# Mutating a nanobody against ferrous iron transport protein A

The starting design is a 118-residue nanobody modelled against ferrous iron transport protein A from Dubosiella newyorkensis.

Target sequence: MPLSFCKVDVVYPIEKITGKDSMRTHLRNLGIVEGESIVIKNAIQKNLIVEIKGIRIALDATLAQRIMVGKEIQ

Starting design: EVQLVESGGGLVQPGGSLTLSCAASGFTVSDANMAWYRQAPGKKRELVAGIDDEDNTYYMDSVKGRFTISRDNAKNSVYLQMNSLRAEDTAVYYCAAILFYGRPTHYWGQGTLVTVSS

Residues are numbered sequentially along each chain, not by an antibody scheme. All structures and binding effects here are computed predictions, not laboratory measurements.

The binder's N33, A35, L47 and I98 gather around target F5. In CDR2, D53 forms a salt bridge with target K46, and Y58 lies against the target's N-terminus. CDR3 spreads over target V8, A43 and L48. Each design is compared with the parent sequence, the best one so far.

## CDR3 and CDR1

Problem: Does H106F help, hurt or leave binding unchanged?

Solution: It is predicted to hurt, so the parent sequence stays. H106 hydrogen-bonds to the backbone of target F5 and rests against target K7. Phenylalanine cannot make that bond, a plausible cost, although its own placement is uncertain.

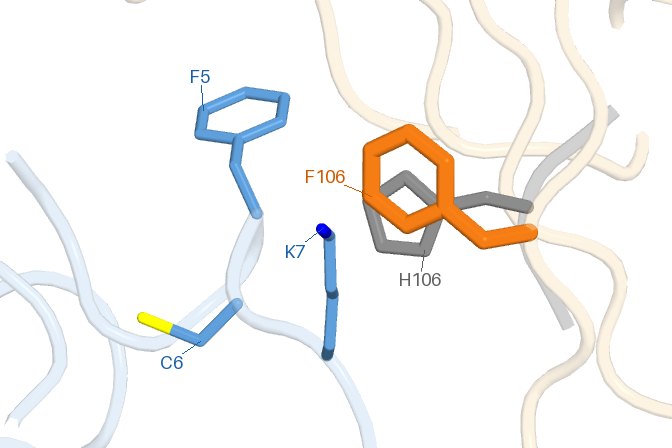
H106F beside target F5, C6 and K7, with the old side chain gray, the new one orange and target residues blue. Each close-up shows one of several predicted models, with close polar atoms joined by dashes; a bond that most other predictions lack is treated as absent in the text.

Problem: Where does the P104W design land relative to the parent sequence?

Solution: Below it in predicted binding, so proline stays. P104 touches target V8, N42 and A43. Tryptophan gives up N42 but reaches target S4, I40 and L48 and bonds to the backbone of target C6. Meanwhile, binder F100 loses target A43 and L48, suggesting that the bulky ring crowds out a neighbor.

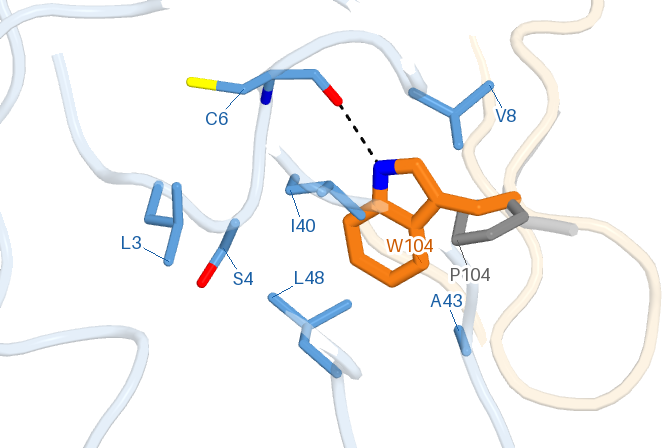
P104W among target S4, C6, V8, I40, A43 and L48.

Problem: Is the design with D31Y and R103W a tighter or a looser binder than the parent sequence?

Solution: Far looser, by prediction, and neither mutation is kept. D31 only grazes target K46, whereas R103 contacts target V8, forms a salt bridge with target D9 and bonds to the backbone of target K41. Losing arginine's charge may matter, but neither new ring can be placed reliably, and their effects cannot be separated.

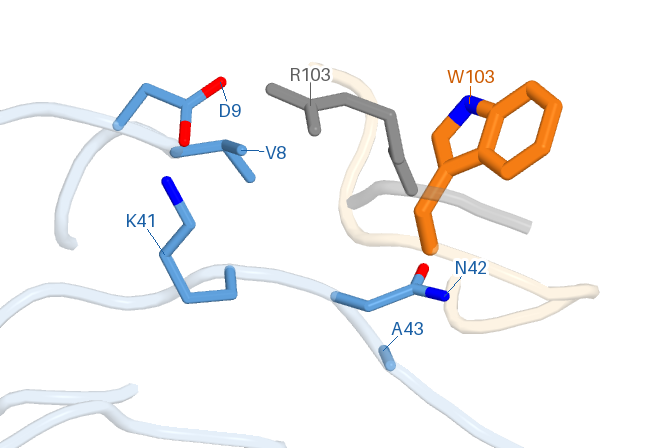
R103W near target V8, D9 and K41.

Problem: Does N33Y make the binder less effective?

Solution: No, it is predicted to be more effective, and this becomes the parent sequence. Tyrosine gives up asparagine's hydrogen bond to the backbone of target S4 and lies against target S4, F5 and K46. Binder D52 gains a hydrogen bond to target Q65, while binder N56 and F100 lose contact with target Q65 and L48, respectively. The ring's broader packing may outweigh those losses.

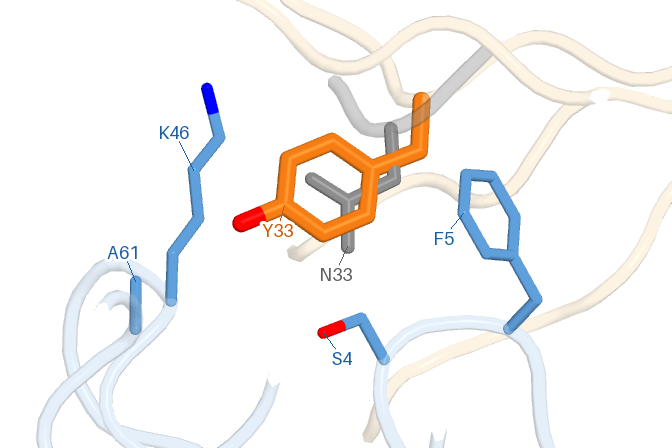
N33Y beside target S4, F5 and K46.

## CDR2 and the surroundings of target F5

Problem: What is the verdict on Y58H: a help, a hindrance or neither?

Solution: A predicted hindrance, so tyrosine stays. Y58 covers target M1, P2 and M68, while histidine reaches only M1 and P2. Although binder R103 gains contact with target V8, the smaller, more polar ring probably serves this hydrophobic patch less well.

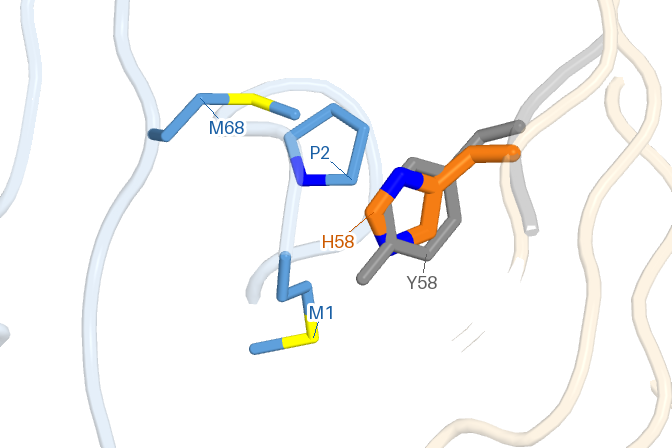
Y58H against target M1, P2 and M68.

Problem: How do Y33N and D52V rate together: helpful, harmful or neutral?

Solution: Helpful to predicted binding, and both carry forward. The restored N33 bonds to the backbone of target S4 again. V52 gives up aspartate's bond to target Q65 and settles against target F5, while the backbones of binder S30, A32 and V52 gain bonds to target K46. This design differs from the start only by D52V, so valine accounts for the gain over the start, perhaps by giving the target's aromatic ring a nonpolar neighbor.

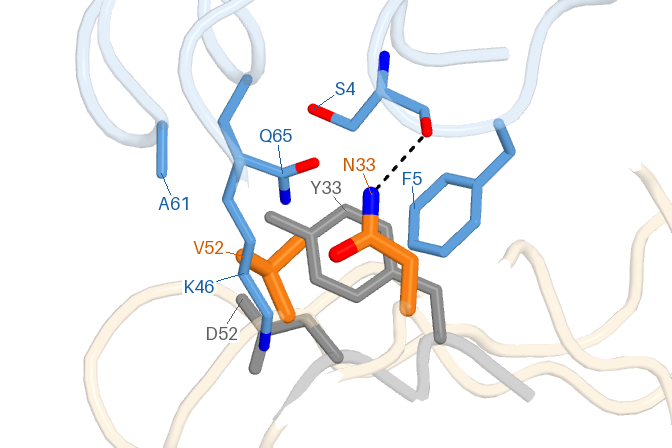
Y33N and D52V near target S4, F5, K46 and Q65.

Problem: Where does I98F fall relative to the parent sequence?

Solution: Below it in modelled binding, so isoleucine stays. I98 presses on target F5, but phenylalanine meets target V8 instead. Binder R103 loses its salt bridge to target D9, and binder P104 loses target N42 and A43. The larger side chain seems to unsettle CDR3.

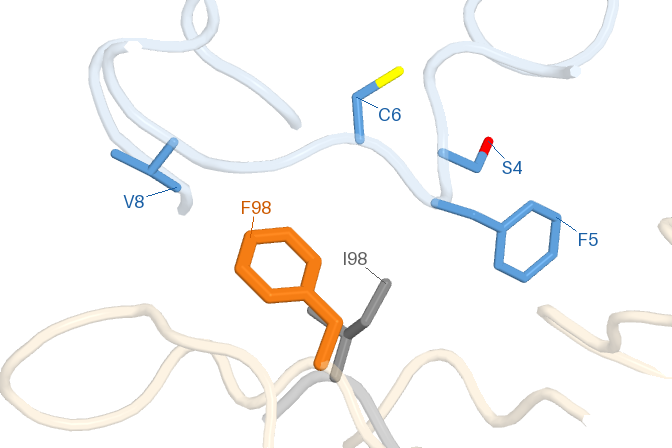
I98F near target F5 and V8.

Problem: Does N56H give a tighter or a looser binder?

Solution: Neither; predicted affinity about matches the parent sequence, which is retained. N56 leans on target Q65. Histidine keeps that contact, adds target A61 and T62, and hydrogen-bonds to T62. The contacts do not explain why these additions bring no gain.

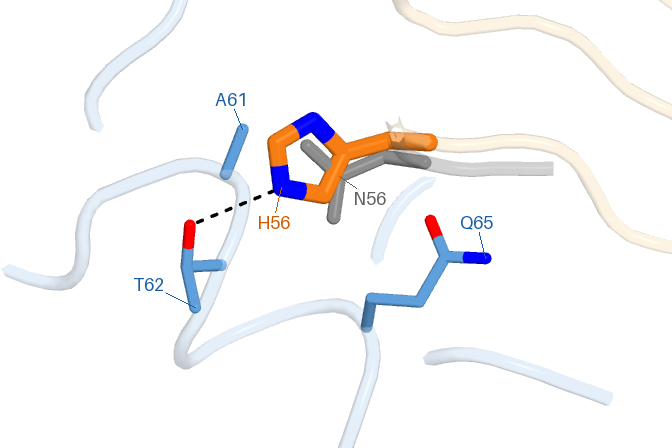
N56H beside target A61, T62 and Q65.

Problem: Does V52S make the binder less effective?

Solution: Yes, it is predicted to be far less effective, so valine stays. Serine only brushes target F5 and Q65, and the backbones of binder residues 30, 32 and 52 lose their bonds to target K46. Binder D53 regains a salt bridge to that lysine, without rescuing the design. Since aspartate also trails valine, this position appears to prefer a nonpolar side chain.

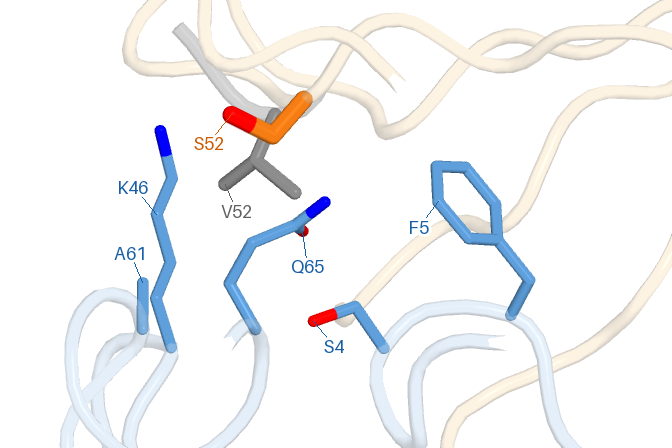
V52S near target F5, K46 and Q65.

## The loops around target K46

Problem: Are D31N and H106N together a help, a hindrance or neither?

Solution: A hindrance to predicted binding, and neither is kept. Binder residue 31 only skims target K46 in either form. N106 makes no lasting contact, losing histidine's hold on target K7 and the backbone of target F5. That loss is the likelier cause and agrees with H106F, though this pair cannot establish it.

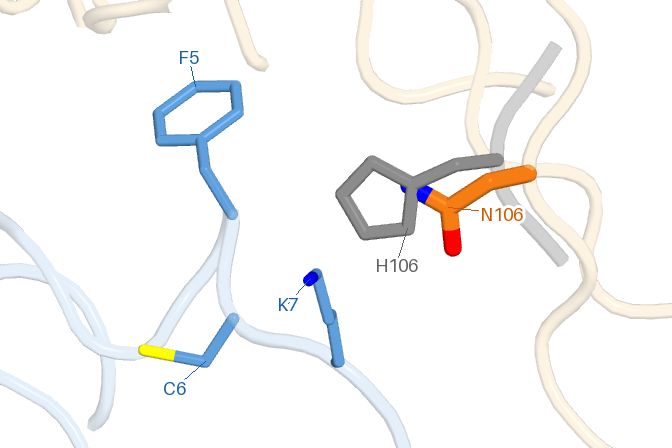
H106N beside target F5, C6 and K7.

Problem: Does D53I help, hurt or make no difference?

Solution: It hurts predicted binding, so aspartate stays. In this parent sequence, D53 hardly reaches target A61. Isoleucine lies against target K46, which loses its bonds to the backbones of binder S30, A32 and V52. New contacts appear, including a salt bridge from binder D31 to that lysine, but they may not repay the lost hydrogen bonds.

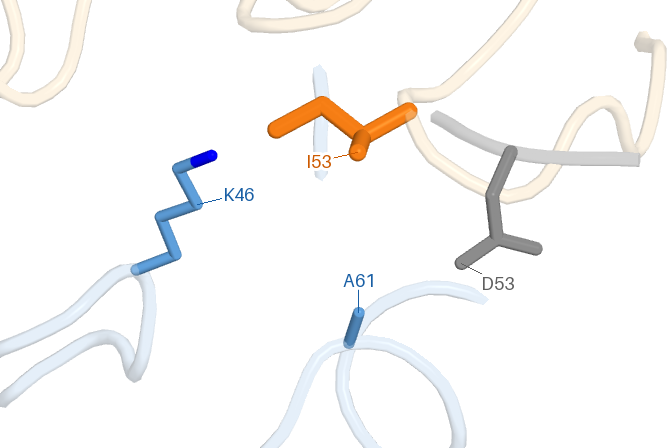
D53I near target K46 and A61.

Problem: Where does the F100L design land relative to the parent sequence?

Solution: Above it in predicted binding, making it the new parent sequence. F100 touches target A43, Q45 and K46. Leucine fits against target K46 and L48 and forms a backbone-to-backbone hydrogen bond with K46. That lysine loses its bonds to binder A32 and V52, but gains a salt bridge with binder D31 and is no longer near the like charge of binder R71. Binder Y37 also bonds to the backbone of target F5. The smaller side chain may let the two backbones meet more closely.

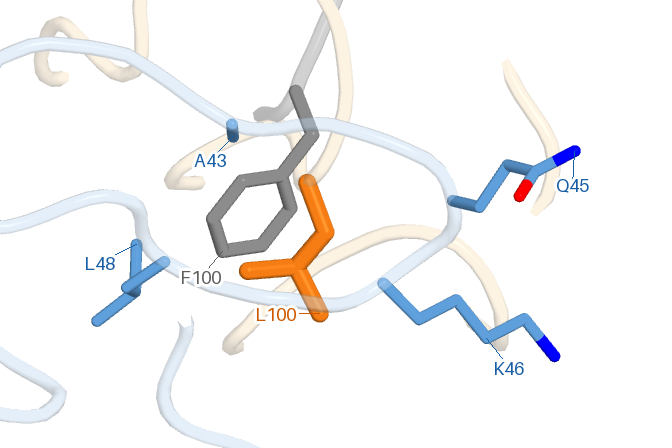
F100L among target A43, Q45, K46 and L48.

## The target's N-terminus

Problem: In this parent sequence, does Y58H give a tighter or a looser binder?

Solution: Neither; modelled affinity is about the same, and tyrosine stays. Y58 now touches target M1 and P2, and histidine keeps only P2. Unlike in the earlier Y58H design, there is no contact with target M68 to lose, which may explain the different outcome.

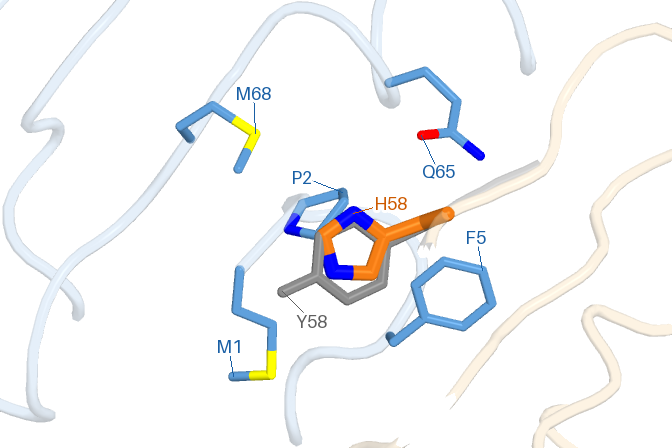
Y58H near target M1, P2 and M68.

## CDR3 and its neighbors

Problem: Do E54G and L100F together make the binder less effective?

Solution: Yes, far less effective by prediction, and both are dropped. Binder residue 54 has no stable target contact in either form. F100 still touches target K46 but loses the backbone bond to it and the contact with target L48. Binder G102 also loses its backbone bond to target A43. Undoing F100L probably contributes, and glycine might add a cost by loosening CDR2.

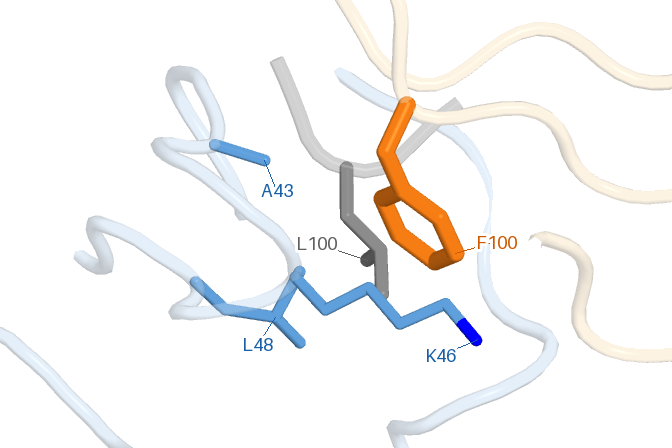
L100F beside target A43, K46 and L48.

Problem: What is the verdict on L100F with P104L: a help, a hindrance or neither?

Solution: A large predicted hindrance, so the parent sequence stands. F100 again lacks the backbone bond to target K46. P104 nestles against target V8, N42, A43 and L48, whereas leucine only grazes that area. Together with P104W, this suggests that proline's compact, rigid ring suits the site, though its share of this loss is unknown.

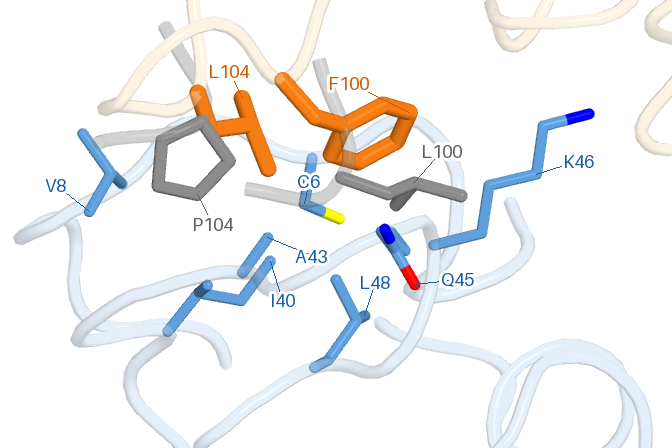
P104L and L100F among target V8, A43, K46 and L48.

Problem: How do L100F and T105Y rate together: helpful, harmful or neutral?

Solution: Very harmful to predicted binding, and neither carries forward. T105 touches target V8, while tyrosine finds no steady partner. Target K46 loses its backbone bond with binder residue 100 and its salt bridge with binder D31, and sits near binder R71 again. Both mutations may contribute.

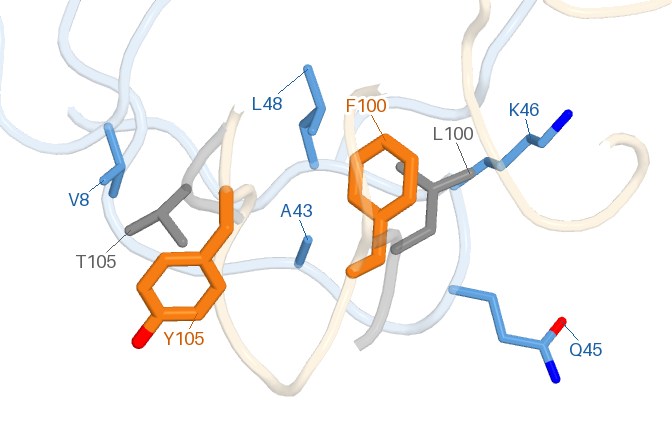
L100F and T105Y near target V8, A43, Q45 and K46.

Problem: Where does the design with I98L and Y101N land relative to the parent sequence?

Solution: Below it in computed binding, so neither is kept. L98 touches target F5 as isoleucine does, and N101 loses only tyrosine's faint contact with target A43 and I44. Elsewhere, binder D31 loses its salt bridge, binder Y37 its bond to target F5, and binder V52 its contact with target A61. The cost may be indirect, and it cannot be assigned to either mutation.

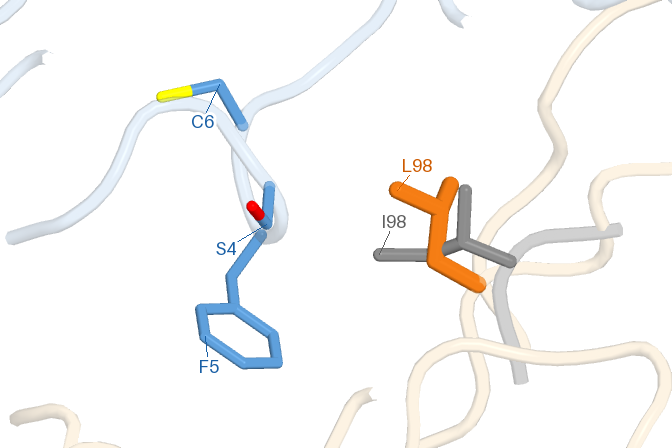
I98L beside target S4, F5 and C6.

## The whole interface

The best design carries D52V and F100L and is predicted to bind far better than the start, with a confidently modelled interface.

Final design: EVQLVESGGGLVQPGGSLTLSCAASGFTVSDANMAWYRQAPGKKRELVAGIVDEDNTYYMDSVKGRFTISRDNAKNSVYLQMNSLRAEDTAVYYCAAILLYGRPTHYWGQGTLVTVSS

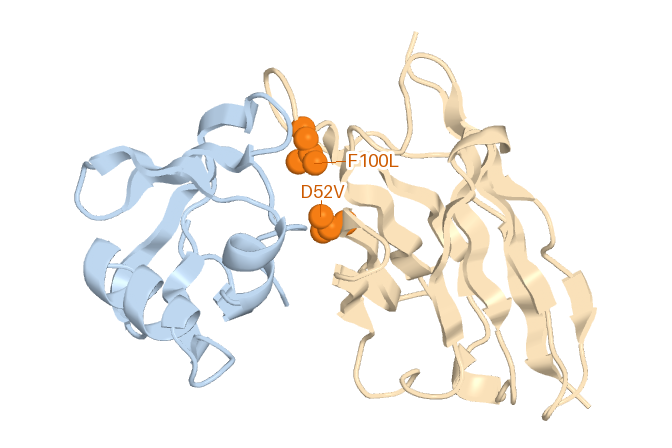
The final complex, with the target pale blue, the binder pale orange and the D52V and F100L side chains as orange spheres.

The predictions favor a binder that surrounds target F5 with modestly sized nonpolar side chains at A35, L47, V52 and I98, while its N33, Y37 and H106 hydrogen-bond to the nearby target backbone. At target K46, they favor leucine at binder position 100, accompanied by backbone pairing and a salt bridge from binder D31. The binder is also best left with its compact P104, its positive R103 facing target D9, and its Y58 over the target's N-terminus, although histidine there can be neutral.

The predictions disfavor serine or aspartate at binder position 52, isoleucine at 53, phenylalanine at 98, 100 or 106, and tryptophan at 104. Against this target, they tend to reward close fit and preserved backbone hydrogen bonds over added bulk.